# Antibody replacements at an interface with acyl-coenzyme A thioesterase 13

The target was acyl-coenzyme A thioesterase 13: MTSMTQSLREVIKAMTKARNFERVLGKITLVSAAPGKVICEMKVEEEHTNAIGTLHGGLTATLVDNISTMALLCTERGAPGVSVDMNITYMSPAKLGEDIVITAHVLKQGKTLAFTSVDLTNKATGKLIAQGRHTKHLGN

The starting antibody Fv, numbered sequentially along each chain, was: VH: EVTLKESGPALVKPTQTLTLTCTFSGFSYLKALYALGWIRQPPGKALEWLANIEYDDKKEYNPSLKNRLTISKDTSKNQVVLTMTNMDPVDTATYYCARFFFGAVDVWGQGTMVTVSS VL: DIQMTQSPSSLSASVGDRVTITCLASEDIYDKLAWYQQKPGKAPKLLIYAADILSSGVPSRFSGSGSGTDYTLTISSLQPEDFATYYCQQRDSGPYTFGGGTKVEIK

The predicted pose of the binder on its target:
């Protein structure tokens, strides 16, 4: 297990104890981490659902935001940045009890901007649930 | 894999300034989630936090020592430096470099003993 | 400054005993508490952070509990290698203060 993978597992453990909004991510598990790429999994539980019992669209956005940022932290520069733009296309529901896979990539990291992508897929079927793009400002 | 190594004088005379350097290596990624800092332990006594420096250069100092401490970082050399002025025999302690992750020290240096005496 | 009162200051126990060490904060620290083990002549080692999260590589016989101002480190079945001094530390606000330590001696 790499130092990067271990450090991200500790981040995820700490989310279980979070007293802020990010505590909703306390049940994700890390599948793999590499420079500019992070794969996580999560089972959809009641706390993750909207009123009709499917993965809350706002939680999807939270996953896009956080997991893409983890992928950025896994680059040599390691700057988390601040969000400039986030676009999410919702394509199919994820139901209570289903496992989802969240795959994040750093597409490009320039001096000032980083461009990332995140795919949410159904673990059992491979069906695309949602796809996000997240542009972050890295500072000077 | 991640290591912190303290360097500096083993003996300092009263009133002199102590400069300690921590050289760190094996940091892979997630640097923005870590802070580096210093903790000391007088012989046979409890641990005392001294100072932290964060990835973005934000600094914190123990208020009881703040007018005596300066912490700085040179990322090109992988070093964190602590300066402590006006040393006194009561400052005799082992000085540890420390890495902070979510408020806890997850990596400790081996420590360097500093004796303050005439 | 948040004061950390650690008790007992020392204890003796036999291999296999359940050992409990207590740390009392002078105000609420919101689970921002760590436990360290230090053996003579060595740097401390992180055991538990965020009050109850076991650090990687630490044996499962160690556990943390508590909230608010009252926190506990438990060793469920003491082993010979657990002879050490244990410290708590709060990380809620600076100065980030440590408890006075608990020396655990094996009978």
């Amino acid at each position: 297990m790499t130092s990067m993978t271990q450090s991200l597992r500790e981040v995820i453990k700490a989310m279980t104890k979070a007293r802020n909004f990010e505590r909703v991510l306390g049940k994700i598990t890390l599948v793999s981490a590499a420079p500019g790429k992070v794969i996580c999994e999560m089972k959809v539980e009641e706390e993750h659902t909207n009123a009709i019992g499917t993965l809350h669209g706002g939680l999807t956005a939270t996953l896009v935001d956080n997991i893409s940022t983890m992928a950025l932290l896994c680059t040599e520069r390691g700057a988390p940045g601040v969000s400039v733009d986030m676009n999410i296309t919702y394509m199919s529901p994820a139901k209570l009890g289903e496992d989802i896979v969240i795959t994040a990539h750093v597409l490009k990291q320039g001096k000032t901007l980083a461009f990332t992508s995140v795919d949410l897929t159904n673990k059992a079927t491979g069906k695309l649930i949602a796809q996000g793009r997240h542009t972050k400002h890295l500072g000077n | 894999e991640v290591t912190l190594k303290e360097s500096g004088p083993a003996l300092v005379k009263p009133t002199q300034t102590l400069t300690l350097t921590c050289t760190f290596s094996g940091f892979s990624y997630l640097k923005a989630l870590y802070a580096l800092g210093w903790i000391r332990q007088p012989p046979g006594k409890a641990l005392e936090w001294l100072a932290n420096i964060e990835y973005d250069d934000k600094k914190e100092y123990n208020p009881s020592l703040k007018n005596r401490l300066t912490i700085s970082k040179d990322t090109s050399k992988n070093q964190v430096v602590l300066t402590m002025t006006n040393m006194d025999p009561v400052d005799t302690a082992t000085y540890y470099c420390a890495r902070f992750f979510f408020g806890a020290v997850d990596v400790w240096g081996q420590g360097t003993m500093v004796t303050v005496s005439s | 400054d948040i004061q950390m009162t650690q008790s007992p200051s020392s204890l003796s126990a036999s291999v296999g005993d359940r050992v409990t060490i207590t740390c009392l904060a002078s105000e609420d620290i919101y689970d921002k508490l760590a436990w360290y083990q230090q053996k003579p002549g060595k740097a401390p080692k992180l055991l538990i952070y965020a009050a109850d999260i076991l650090s990687s590589g630490v044996p499962s016989r160690f556990s943390g509990s508590g909230s608010g101002t009252d926190y506990t480190l438990t060793i469920s079945s003491l082993q010979p290698e657990d002879f050490a001094t244990y410290y708590c530390q709060q990380r809620d606000s600076g100065p980030y203060t440590f408890g006075g330590g608990t020396k655990v001696e094996i009978k």

All structures and outcomes here were computed from predicted models of the interface, not measured.

## Round 1: heavy-chain F102Y and light-chain Y30F

Heavy-chain F102Y with light-chain Y30F was predicted to leave binding about unchanged, and the starting sequence remained the working design. In CDR-H3, tyrosine kept the phenylalanine's contact with target A14 but lost V11. In CDR-L1, position 30 no longer rested against target R19.

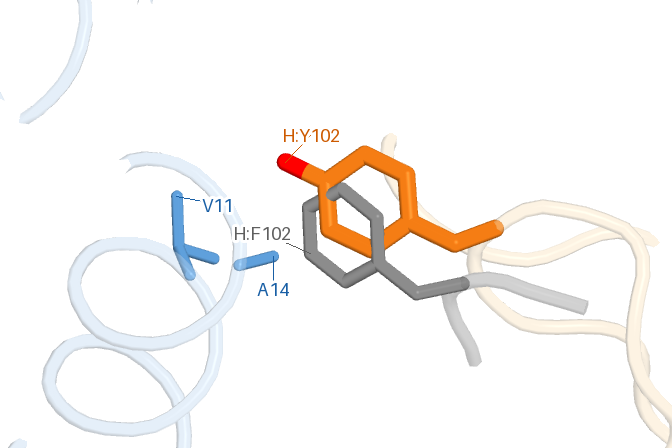
Heavy-chain F102Y beside target V11 and A14, with the old side chain gray, the new one orange and target residues blue. These views use one predicted model apiece and draw its polar contacts as dashes; the discussion ignores those that don't recur across predictions.

## Round 2: heavy-chain L30W

Heavy-chain L30W was expected to reduce affinity sharply and was dropped. This CDR-H1 leucine had nestled against target S7, L8 and L73, with a backbone-to-backbone hydrogen bond to L73. The variant could not be placed reliably, perhaps because an indole was too bulky for that helical surface.

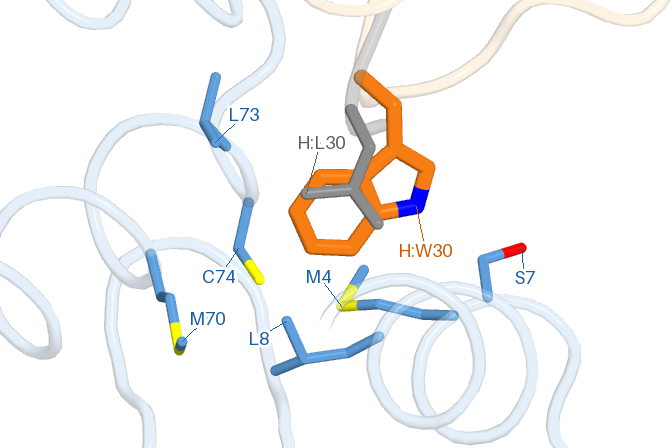
Heavy-chain L30W among target M4, S7, L8, M70, L73 and C74.

## Round 3: heavy-chain F102D and light-chain Y30H

Pairing heavy-chain F102D with light-chain Y30H was predicted to impair binding, so neither was kept. The new contacts were uncertain. Aspartate plausibly suited nonpolar target V11 and A14 less well than phenylalanine had, though histidine near target R19 may also have contributed.

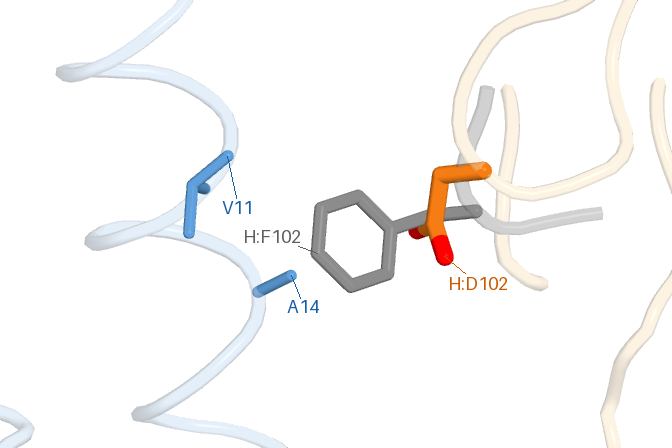
Heavy-chain F102D with target V11 and A14.

## Round 4: heavy-chain L33Y and light-chain S56A

Heavy-chain L33Y and light-chain S56A together were predicted to improve binding, and both entered the working design. In CDR-H1, leucine had reached only target L73, whereas tyrosine spanned V11 and L73. Heavy-chain A32 also gained contact with target L73, and light-chain Y49 with target A14.

In CDR-L2, alanine gave up the serine's hydrogen bond to target Q6 and merely grazed E10. Broader nonpolar packing offered a likely explanation, but neither replacement was tested alone.

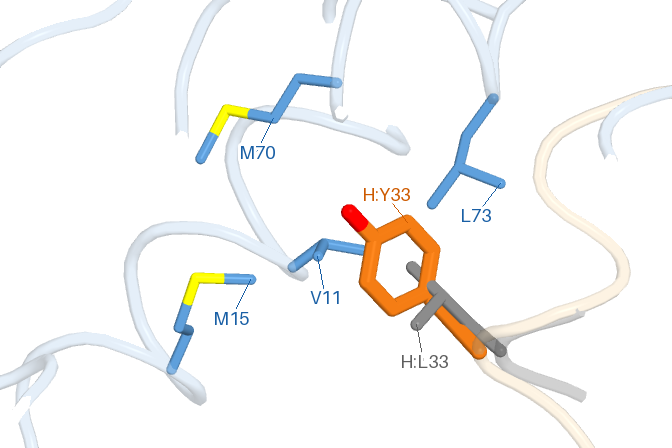
Heavy-chain L33Y beside target V11, M15, M70 and L73.

## Round 5: heavy-chain Y29H and light-chain A56S

Heavy-chain Y29H with light-chain A56S was expected to reduce affinity greatly and was set aside. The CDR-H1 tyrosine had lain against target M4, C74, T75 and E76, a patch that the smaller histidine may have covered poorly. Without a dependable model, the restored serine's role was unclear.

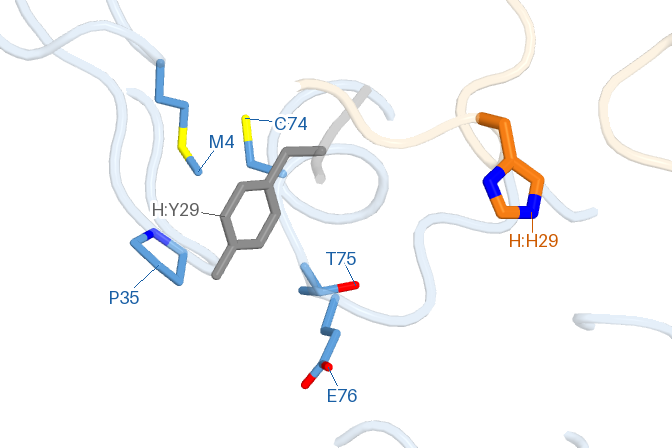
Heavy-chain Y29H, overlaid on the earlier pose, near target M4, C74, T75 and E76.

## Round 6: heavy-chain Y33R and light-chain D31N

The combination of heavy-chain Y33R and light-chain D31N was predicted to impair binding severely and was discarded. No trustworthy arrangement emerged. Arginine would have brought charge to target V11 and L73, while asparagine removed the CDR-L1 charge that had paired with target R19. Either could have been costly.

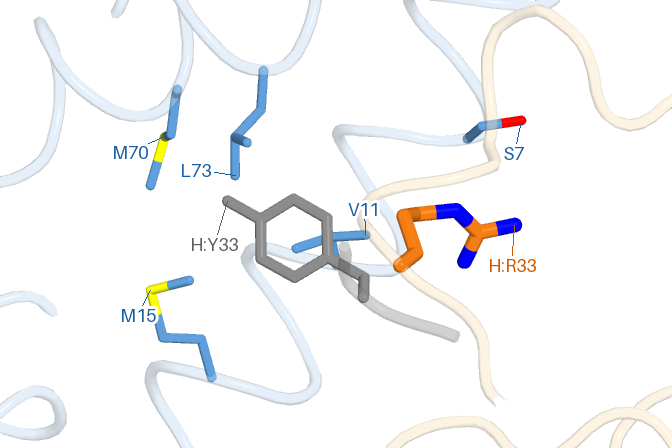
Heavy-chain Y33R, overlaid on the earlier pose, near target S7, V11, M15, M70 and L73.

## Round 7: heavy-chain Y33L and light-chain I53L

Heavy-chain Y33L with light-chain I53L was expected to reduce affinity, and the working design stood. Heavy-chain position 33 lost target V11, and the contacts gained elsewhere in round 4 disappeared. Light-chain L53, in CDR-L2, kept target K13 and K17 and added A14. The pattern suggested that the tyrosine mattered, without excluding a cost from I53L.

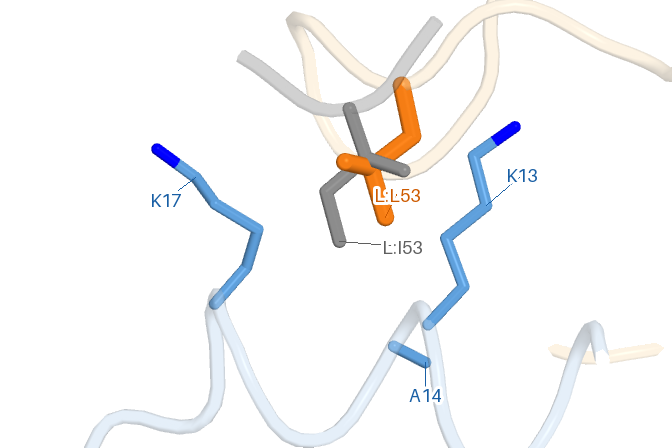
Light-chain I53L against target K13, A14 and K17.

## Round 8: heavy-chain A32L

On its own, heavy-chain A32L was predicted to impair binding and was not retained. Alanine and leucine at this CDR-H1 position both met target L73 and P80, so the contacts did not explain the loss.

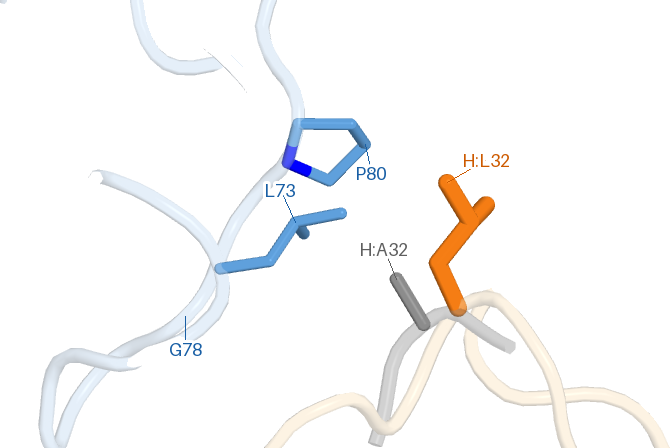
Heavy-chain A32L beside target L73, G78 and P80.

## Round 9: light-chain Y49I

The framework replacement light-chain Y49I was expected to reduce affinity substantially and was rejected. Tyrosine had rested on target A14, while the variant's placement was unresolved. A short, branched side chain may have lacked the ring's reach and flat face.

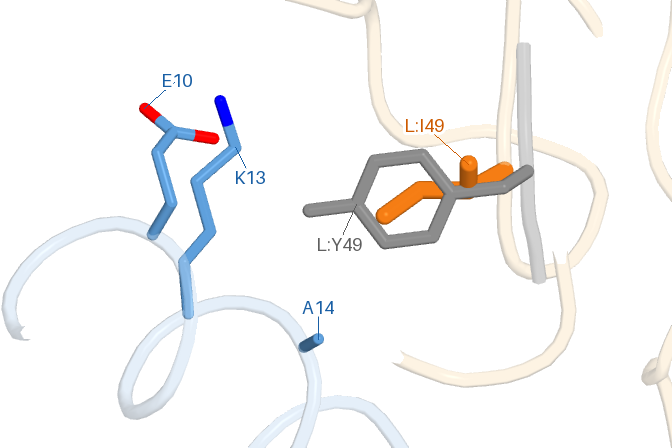
Light-chain Y49I, overlaid on the earlier pose, near target E10, K13 and A14.

## Round 10: heavy-chain S28Y and A32Y

With heavy-chain S28Y and A32Y, predicted binding stayed much the same, and neither was adopted. CDR-H1 position 28 remained peripheral, brushing target T75 and E76, while position 32 still met target L73 and P80. Tolerance of tyrosine suggested that size alone had not caused the A32L result.

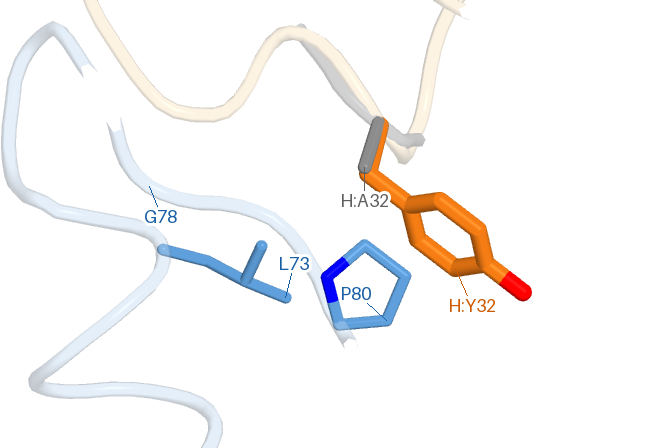
Heavy-chain A32Y with target L73, G78 and P80.

## Round 11: heavy-chain Y29T

Heavy-chain Y29T was predicted to impair binding strongly and was dropped. The model was too uncertain to assign contacts, but threonine was probably too short to span target M4 and the C74 to E76 stretch as tyrosine had.

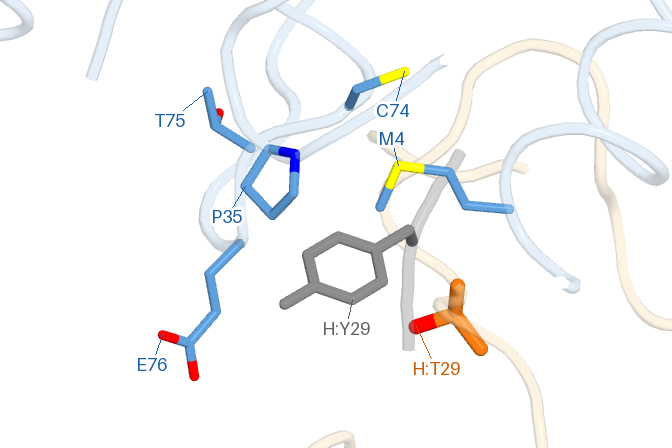
Heavy-chain Y29T, overlaid on the earlier pose, near target M4, C74, T75 and E76.

## Round 12: light-chain I53V

Light-chain I53V was expected to reduce affinity greatly, so isoleucine stayed. Both residues lay against target K13 and K17, leaving the loss unexplained by the contacts. Valine, one carbon smaller, may have covered less of the lysines' hydrocarbon stems.

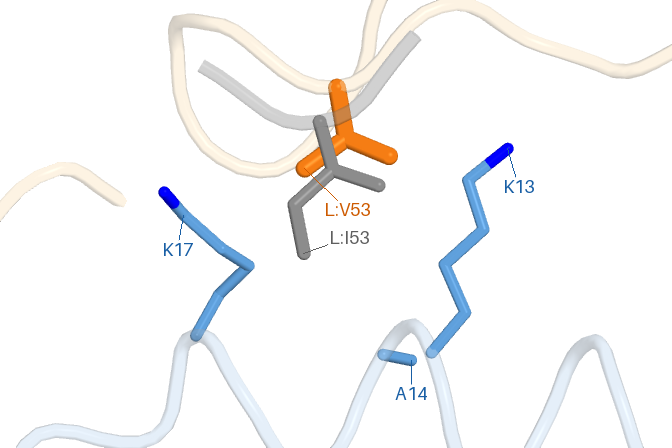
Light-chain I53V beside target K13, A14 and K17.

## Round 13: light-chain S55F

Light-chain S55F was expected to enhance affinity and joined the working design. The CDR-L2 serine had made no consistent contact, whereas phenylalanine settled against target E10, as light-chain Y49 now did too. The rings plausibly shielded the glutamate's nonpolar stem.

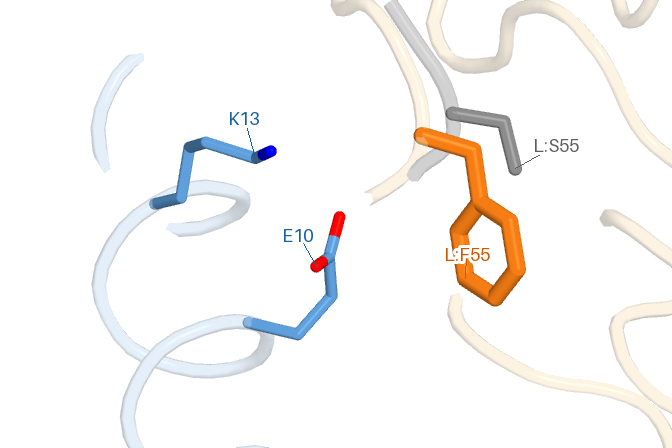
Light-chain S55F with target E10 and K13.

## Round 14: heavy-chain Y29W and Y33I

Together, heavy-chain Y29W and Y33I were predicted to impair binding severely and were discarded. The complex could not be modelled with confidence. Tryptophan may have fitted poorly around target M4 and T75, or isoleucine may have failed to bridge target V11 and L73.

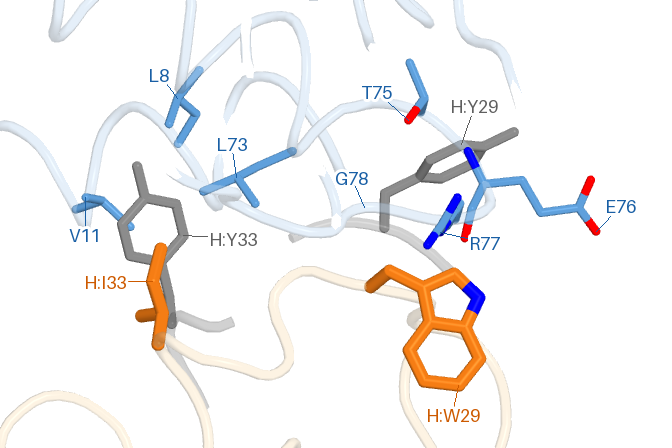
Heavy-chain Y29W and Y33I, overlaid on the earlier pose, near target L8, V11, L73, T75 and E76.

## Round 15: heavy-chain S28E and Y29R

Heavy-chain S28E with Y29R left expected affinity roughly level and was not carried forward. Glutamate, like serine, only skimmed target T75 and E76. Arginine preserved packing with target M4, T75 and E76 and hydrogen-bonded to the C74 backbone. Heavy-chain L30 also reached target M4, and light-chain Y49 bonded to the target E10 backbone. In this pairing, a long side chain with a hydrogen-bonding tip apparently could stand in for tyrosine.

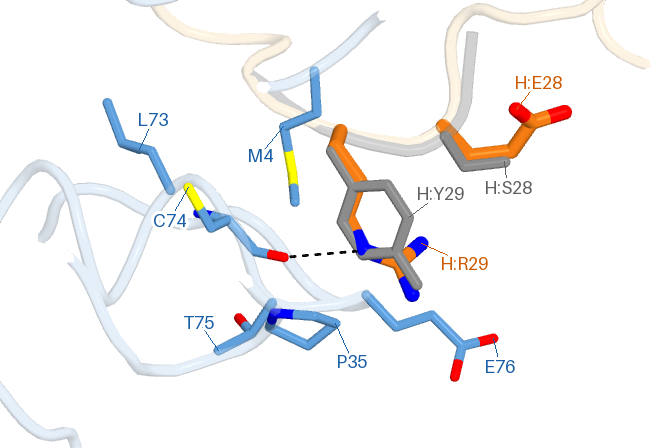
Heavy-chain Y29R and S28E near target M4, C74, T75 and E76.

## Round 16: heavy-chain Y33V and light-chain D31L

Heavy-chain Y33V with light-chain D31L was expected to reduce affinity steeply and was rejected. Valine held target V11 but lost L73, while leucine forfeited the aspartate's salt bridges to target K17 and R19, scarcely reaching K17. Heavy-chain L30, A32 and F101 lost target L8, L73 and A14, respectively. These losses apparently outweighed a new hydrogen bond from light-chain Y49 to the target E10 backbone.

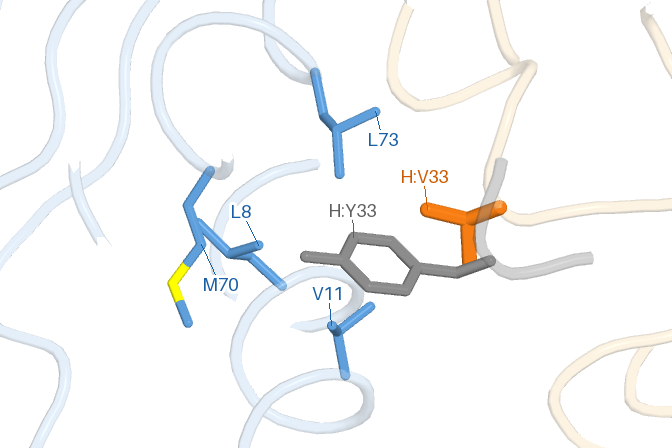
Heavy-chain Y33V among target L8, V11, M70 and L73.

## Round 17: light-chain A56S and R91T

Light-chain A56S and R91T were predicted to improve binding, and both were kept. Where alanine had made only glancing contact, serine hydrogen-bonded to target Q6 and E10, although heavy-chain F102 lost target V11. CDR-L3 position 91 made no lasting target contact before or after. The serine's hydroxyl offered the visible explanation, but an indirect effect of R91T remained possible.

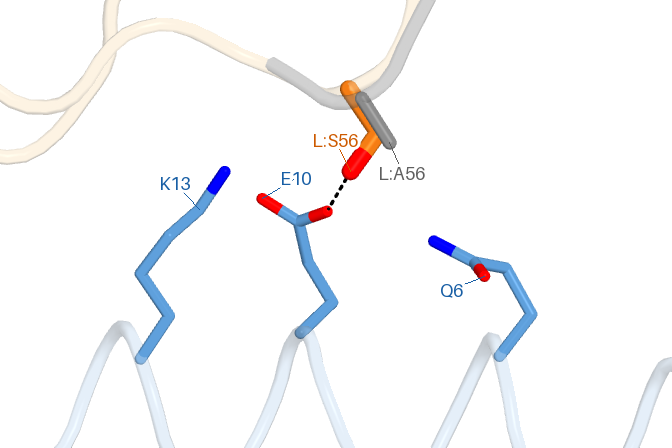
Light-chain A56S beside target Q6, E10 and K13.

## The design with heavy-chain L33Y and light-chain S55F and R91T

The working design after round 17 was the best overall: VH: EVTLKESGPALVKPTQTLTLTCTFSGFSYLKAYYALGWIRQPPGKALEWLANIEYDDKKEYNPSLKNRLTISKDTSKNQVVLTMTNMDPVDTATYYCARFFFGAVDVWGQGTMVTVSS VL: DIQMTQSPSSLSASVGDRVTITCLASEDIYDKLAWYQQKPGKAPKLLIYAADILFSGVPSRFSGSGSGTDYTLTISSLQPEDFATYYCQQTDSGPYTFGGGTKVEIK

Its three net replacements were together predicted to improve binding greatly over the start, with a confidently modelled interface. Light-chain position 56 had returned to serine.

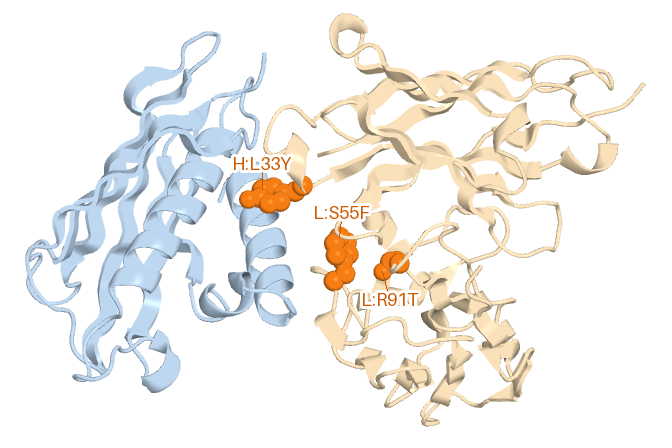
The final complex, with the target pale blue, the binder pale orange and side chains that differ from the start as orange spheres.

## What the predictions favored

On the heavy chain, the predictions favored a closely fitted CDR-H1: tyrosine at 29 across target M4 and C74 to E76, leucine at 30 against target S7, L8 and L73, and tyrosine at 33 bridging target V11 and L73. Alanine sufficed at 32, and arginine was tolerated at 29 alongside S28E. Heavy-chain F101 and F102 supplied aromatic cover around target A14.

On the light chain, they favored aspartates at 31 and 52 opposite target R19 and K17, and isoleucine at 53 against target K13 and K17. Around target E10, they preferred aromatic rings at light-chain 49 and 55, with a hydrogen-bonding serine at 56 in the best design.

The clearest replacements to avoid were heavy-chain Y29T, L30W and A32L and light-chain Y49I and I53V. Less directly, paired replacements argued against histidine or tryptophan at heavy-chain 29, charged or aliphatic residues at heavy-chain 33, aspartate at heavy-chain 102, and removing the negative charge at light-chain 31.